Interviewer: The target is a bacterial DUF1844 domain-containing protein: MSRSEFGKHDHTLLAMISQYQTLAMISLGKIQNPATGDVERDLDQARIFIDILEMLKSKCRHETPADLLRLMDSAVLDLQLNFLDEQKKGAAKPETAADPQEDAGDAATAADEATQGGAES

The starting design is a 76-residue minibinder: SESPTLKKLKREVKRLKREALRKKDENAMTVINAAEWLLIVLRVMERSPQATKAGIQMIVRKIRLLIRVIEKELAQ

Modelled complex:
Amino acid sequence: MSRSEFGKHDHTLLAMISQYQTLAMISLGKIQNPATGDVERDLDQARIFIDILEMLKSKCRHETPADLLRLMDSAVLDLQLNFLDEQKKGAAKPETAADPQEDAGDAATAADEATQGGAES
Amino acid sequence: SESPTLKKLKREVKRLKREALRKKDENAMTVINAAEWLLIVLRVMERSPQATKAGIQMIVRKIRLLIRVIEKELAQ
């Protein structure tokens, strides 16, 4: 098979997938928050990032290289499975975020980091 | 104190970044920025006692995927 021929928008989409997938995993508590080094679960925030990736998958289906679509499909599936897993574990409160930030998981800050990292380069 | 894997990935991304800047390849730089962020995530995970081996391996795999895309872009 030919190698994927990514255009400018495909490179941008790959960067967005990578960042939102990682932000979702941070919010699921599967990856530590890189700013604090702590596990900071916020399942409402995780759902938001997963919904964003699902939206991108739906909107981008027609003009996206097959390799990138396969990556998006895999990322969404992995996150959905991890969300269910963390839902089972995290029916109680998050491990570290009882009260350390203003409210729960500082969802706005995580989203801002992803947006700034992806958009402002 | 950094793992050999992290050191190798950092060197690879740094070399690719220099080449992308020299060629003024904006598409490569877009993916390089994502890879650099993941390198920060990996470094923090490796320092944290809370990190899981599976989580670290997932991030390593993603960085390697991005490196392959960057290499392909720069090679034309």

How does it sit?

Designer: It has no reliably predicted position on the target. Every structure and effect here is computed, not measured.

Interviewer: Take V to N at position 44, in the binder's second helix, where valine has no defined partner. Would I regret ordering it?

Designer: No, predicted binding improves greatly, and this becomes the working design. N44 rests against target P34 and hydrogen-bonds to its backbone, while its own backbone bonds to target Q32. An amide can pair with exposed loop backbone as valine's side chain cannot, which may settle the binder.

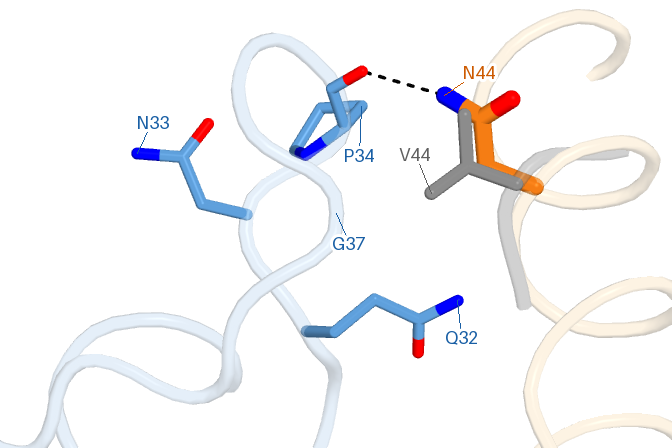
V to N at position 44 near target Q32 and P34, with the old side chain gray, the new orange and target residues blue. Each close-up shows one of several predicted models, with close polar atoms joined by dashes; some don't hold up in repeat predictions, and the text doesn't count them.

Interviewer: E to L at position 73, in the third helix, replaces a glutamate hydrogen-bonded to target H11. The predicted consequence, briefly?

Designer: Steep decline, so E73 stays. The binder no longer docks convincingly. Leucine cannot make that bond, which probably anchors this end.

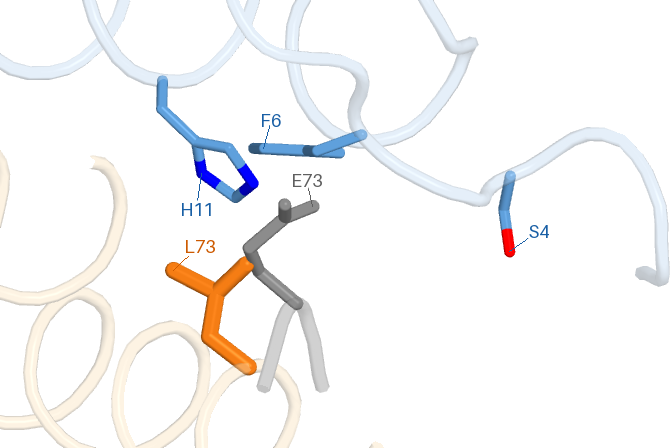
E to L at position 73, beside target H11.

Interviewer: M to W at position 58 replaces a third-helix methionine touching target M25. Would you expect that to help?

Designer: Yes, it should, and it joins the working design. Tryptophan spreads across target Q21, T22, M25 and I31. Its broad ring seems to cover enough surface to outweigh the contacts lost by binder V41, K62 and K72.

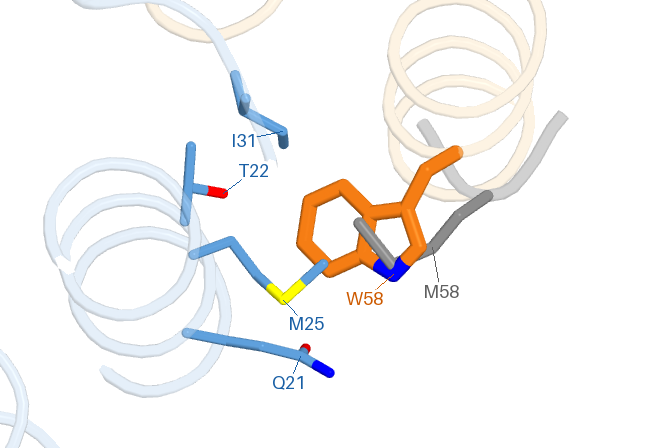
M to W at position 58, with target Q21, T22, M25 and I31.

Interviewer: In the second helix, alanine meets target A15. Is A to V at position 34 predicted to be enhancing, neutral or detrimental?

Designer: Neutral, so alanine stays. Valine also reaches target Q19, but the extra bulk apparently adds little.

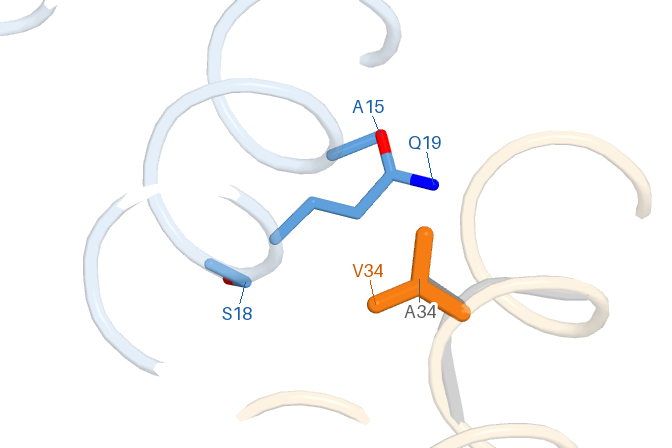
A to V at position 34, near target A15 and Q19.

Interviewer: M to E at position 45 changes a second-helix methionine lying against target I31. Does this variant bind less well in the model?

Designer: No, better, and the edit carries forward. Glutamate still touches I31 and adds a hydrogen bond to the target's Q32 backbone, the likely gain. The binder also repositions: its V41 regains target T22 and its N44 backbone bonds to Q32, while its S48 and Q50 lose hydrogen bonds to that loop.

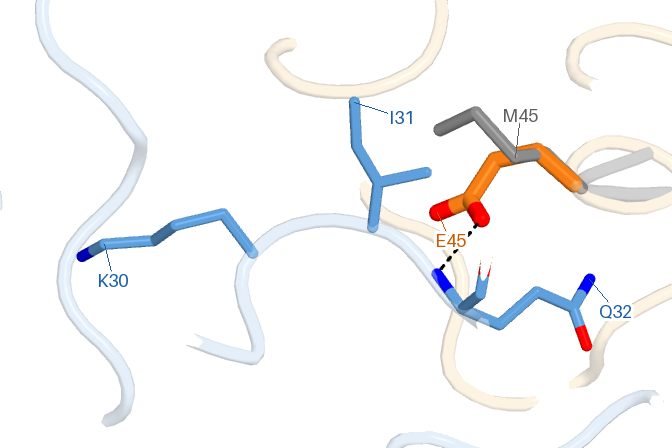
M to E at position 45, beside target I31 and Q32.

Interviewer: R to E at position 61 reverses a third-helix charge with no lasting target partner. Is that a predicted improvement?

Designer: Neither better nor worse, so R61 stays. The binder moves, but glutamate finds no partner either, suggesting this charge matters little.

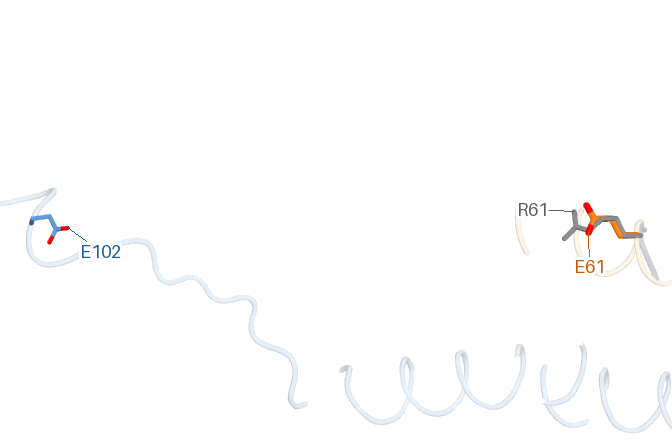
R to E at position 61, with target E102.

Interviewer: W to Q at position 58 replaces the ring covering target Q21, T22, M25 and I31. Would I regret that order?

Designer: Probably; predicted binding is far worse, and W58 stays. Glutamine holds no consistent contact, the binder moves, and its I59 loses target I31. A smaller, polar side chain seems unable to cover this patch.

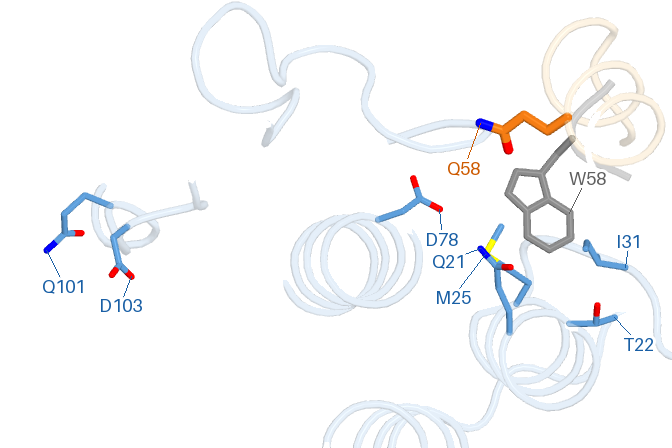
W to Q at position 58, with target Q21, T22, M25 and I31.

Interviewer: A to N at position 54 changes a third-helix alanine that stays clear of the target. The modelled effect?

Designer: Negligible, so A54 remains. Asparagine stays clear too. The binder adjusts and its S48 bonds to target Q32, without evident benefit.

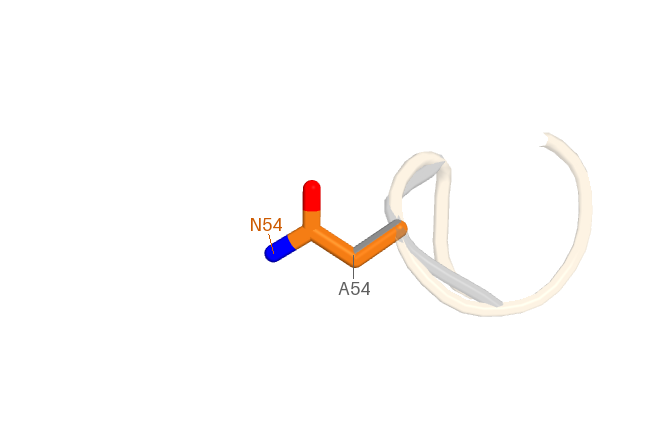
A to N at position 54, with no target residue near enough to draw.

Interviewer: Glutamate touches target I31 and bonds to the Q32 backbone. Should E to P at position 45 help engagement?

Designer: No, it should hinder it badly, so E45 stays. Proline keeps neither contact, and binder N44 loses target P34. The displaced binder gains a bond from its K62 to target Q21, evidently too little. Proline lacks a polar side chain and may also distort the helix.

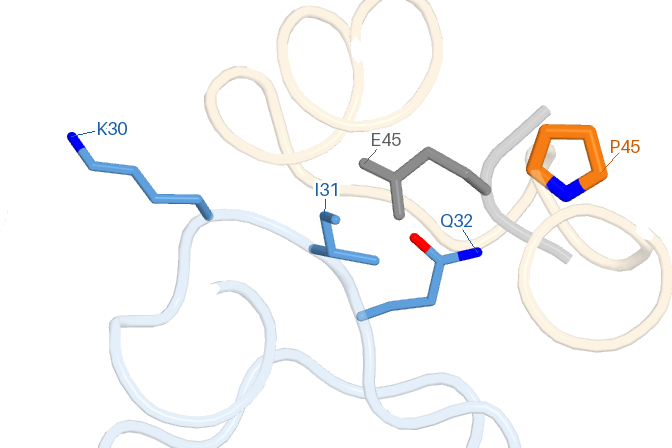
E to P at position 45, beside target I31 and Q32.

Interviewer: N to P at position 27 replaces a second-helix asparagine resting against target K8 and H11. How would you classify the predicted effect?

Designer: Neutral; N27 is retained. Proline keeps both contacts, and binder E73 now also leans against H11. Proline is often tolerated near a helix's start, which may apply here.

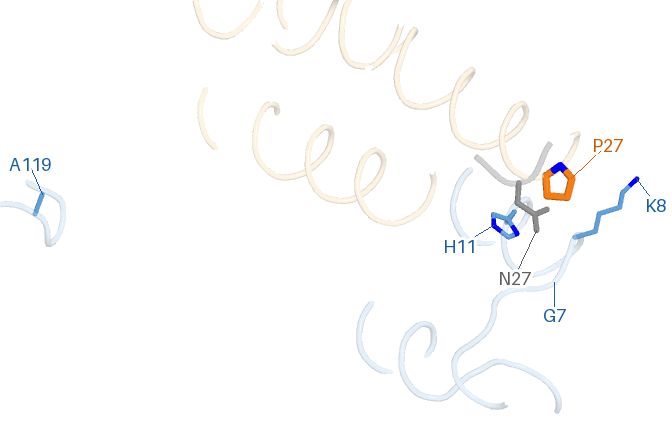
N to P at position 27, near target K8 and H11.

Interviewer: E to D at position 45 shortens the acid that meets target I31 and Q32. Is predicted binding weaker?

Designer: No, about the same, and E45 remains. Aspartate loses I31 but keeps the Q32 backbone bond, suggesting that bond matters more. As the binder resettles, its N44 loses its hydrogen bonds to the loop while its W58 gains one to target D78, perhaps compensating.

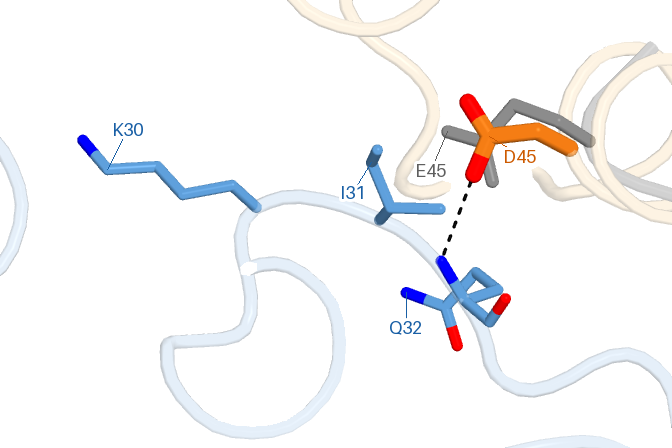
E to D at position 45, beside target I31 and Q32.

Interviewer: K to H at position 72 replaces a third-helix lysine bonded to the target's M1 backbone. Any computed improvement?

Designer: No real change, so K72 stays. Histidine lies against target R3 instead, apparently an even exchange.

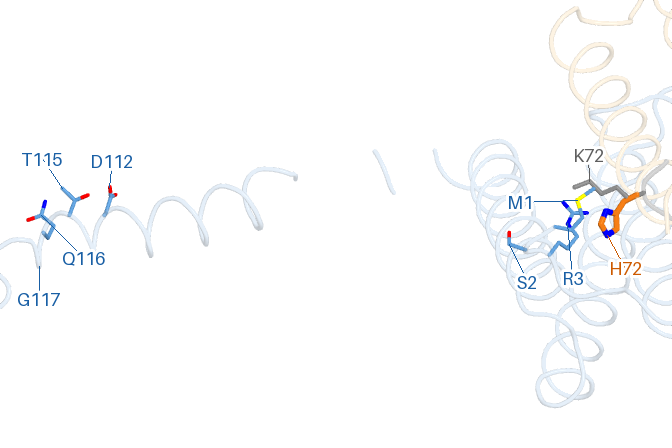
K to H at position 72, near target M1 and R3.

Interviewer: V to L at position 69 enlarges a third-helix valine touching target M1 and L14. Would I regret it?

Designer: Not really; predicted binding holds level, and V69 stays. Leucine keeps only L14. The binder moves, its N27 leaving target K8, its W58 hydrogen-bonding to target D78 and its K72 forming a salt bridge with target D67. These changes seem to cancel.

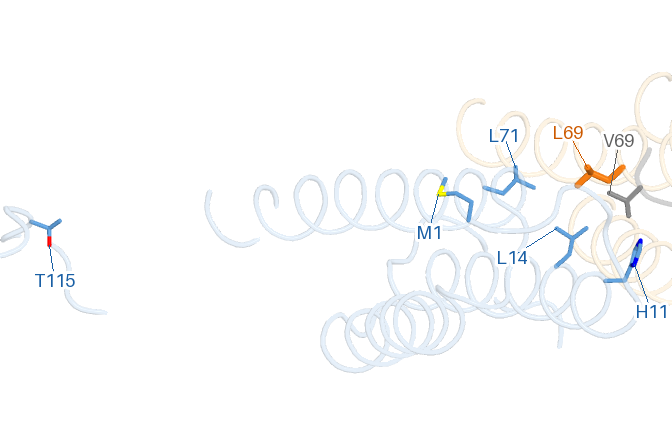
V to L at position 69, near target M1 and L14.

Interviewer: Q to M at position 50 alters a binder loop residue that only grazes target V39. A verdict on the predicted effect?

Designer: Negligible, and Q50 stays. The binder adjusts and methionine finds no stable partner, but there was probably little to lose.

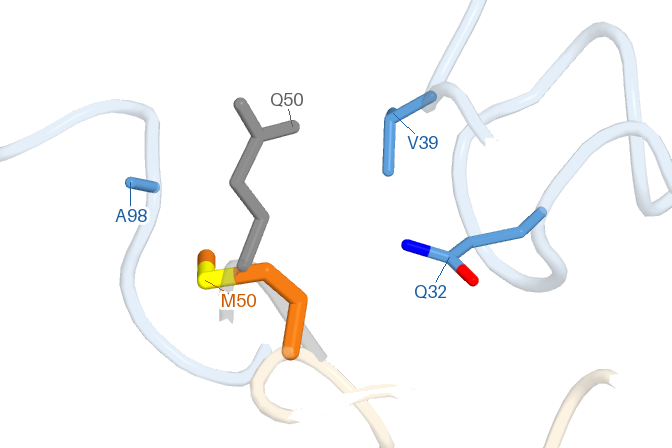
Q to M at position 50, near target Q32 and V39.

Interviewer: W to L at position 58 puts a smaller hydrophobic residue where the ring spans target Q21, T22, M25 and I31. Would you expect it to help?

Designer: No, it should hurt greatly, so W58 stays. The binder moves, and leucine merely brushes M25. Together with methionine and glutamine, this suggests that hydrophobicity alone is insufficient and the patch needs breadth.

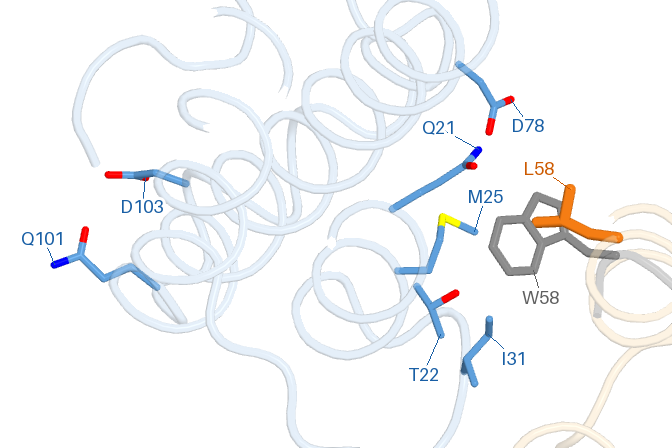
W to L at position 58, with target Q21, T22, M25 and I31.

Interviewer: R to N at position 68 removes a third-helix charge without a regular target contact. Enhancing, neutral or detrimental in the model?

Designer: Neutral, leaving R68 in place. Despite some movement, asparagine is equally unengaged, so the position seems peripheral.

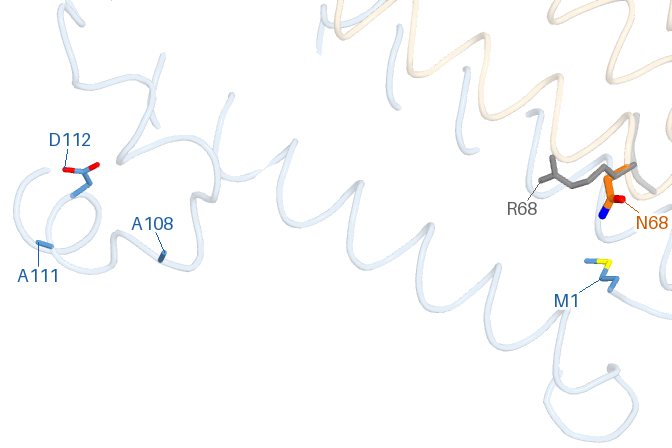
R to N at position 68, with target M1 and D112.

Interviewer: K to F at position 72 swaps the lysine bonded to the target's M1 backbone for an aromatic ring. Is this variant predicted to bind less well?

Designer: No, about as well, and K72 stays. The binder resettles with phenylalanine against target R3, as histidine was, so the lysine's bond looks replaceable.

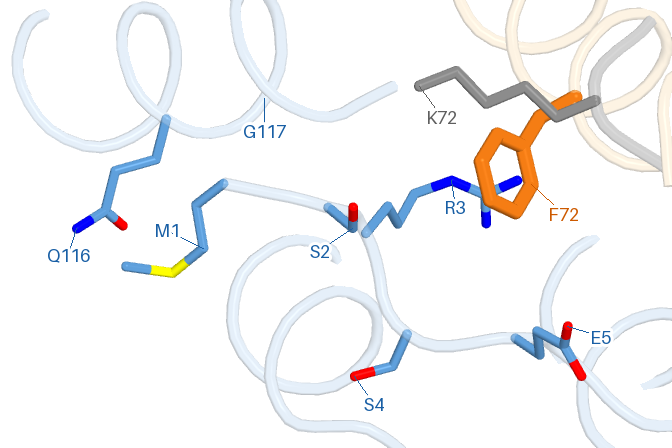
K to F at position 72, near target M1 and R3.

Interviewer: Which design comes out best?

Designer: The one carrying N44, E45 and W58. Its interface is confidently modelled, and its predicted binding is far better than the start's.

Its sequence is: SESPTLKKLKREVKRLKREALRKKDENAMTVINAAEWLLIVLRNEERSPQATKAGIQWIVRKIRLLIRVIEKELAQ

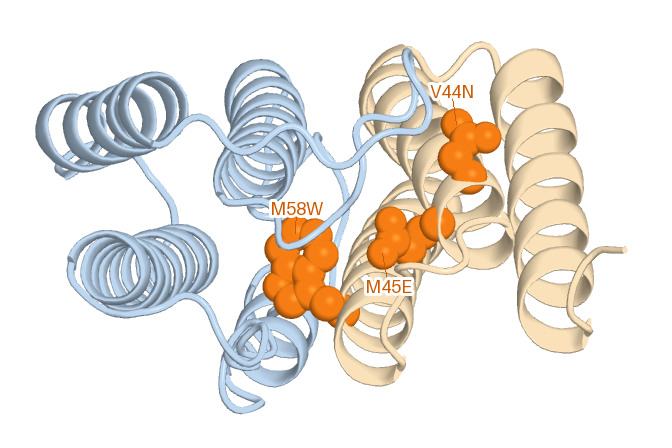
The final complex, target pale blue and binder pale orange, with side chains that differ from the start as orange spheres.

Interviewer: What does this target want from a binder?

Designer: The predictions favor a broad aromatic side chain, tryptophan, at binder position 58, covering target Q21, T22, M25 and I31. They favor hydrogen bonds to the backbone of the neighboring target loop, through asparagine at binder position 44 and either acid at 45, and glutamate at binder position 73 facing target H11.

Between these anchors, binder V31, A34, W37, L38, V41, L66 and V69 lay a largely hydrophobic surface along the target helix from H11 to L23, while binder I59 and L65 meet target I31 and L71. Most of those are untested individually.

Binder positions 27, 34, 50, 54, 61, 68, 69 and 72 tolerate the edits tried, without gain. The predictions argue against shrinking W58, placing proline at 45, or trading E73 for leucine.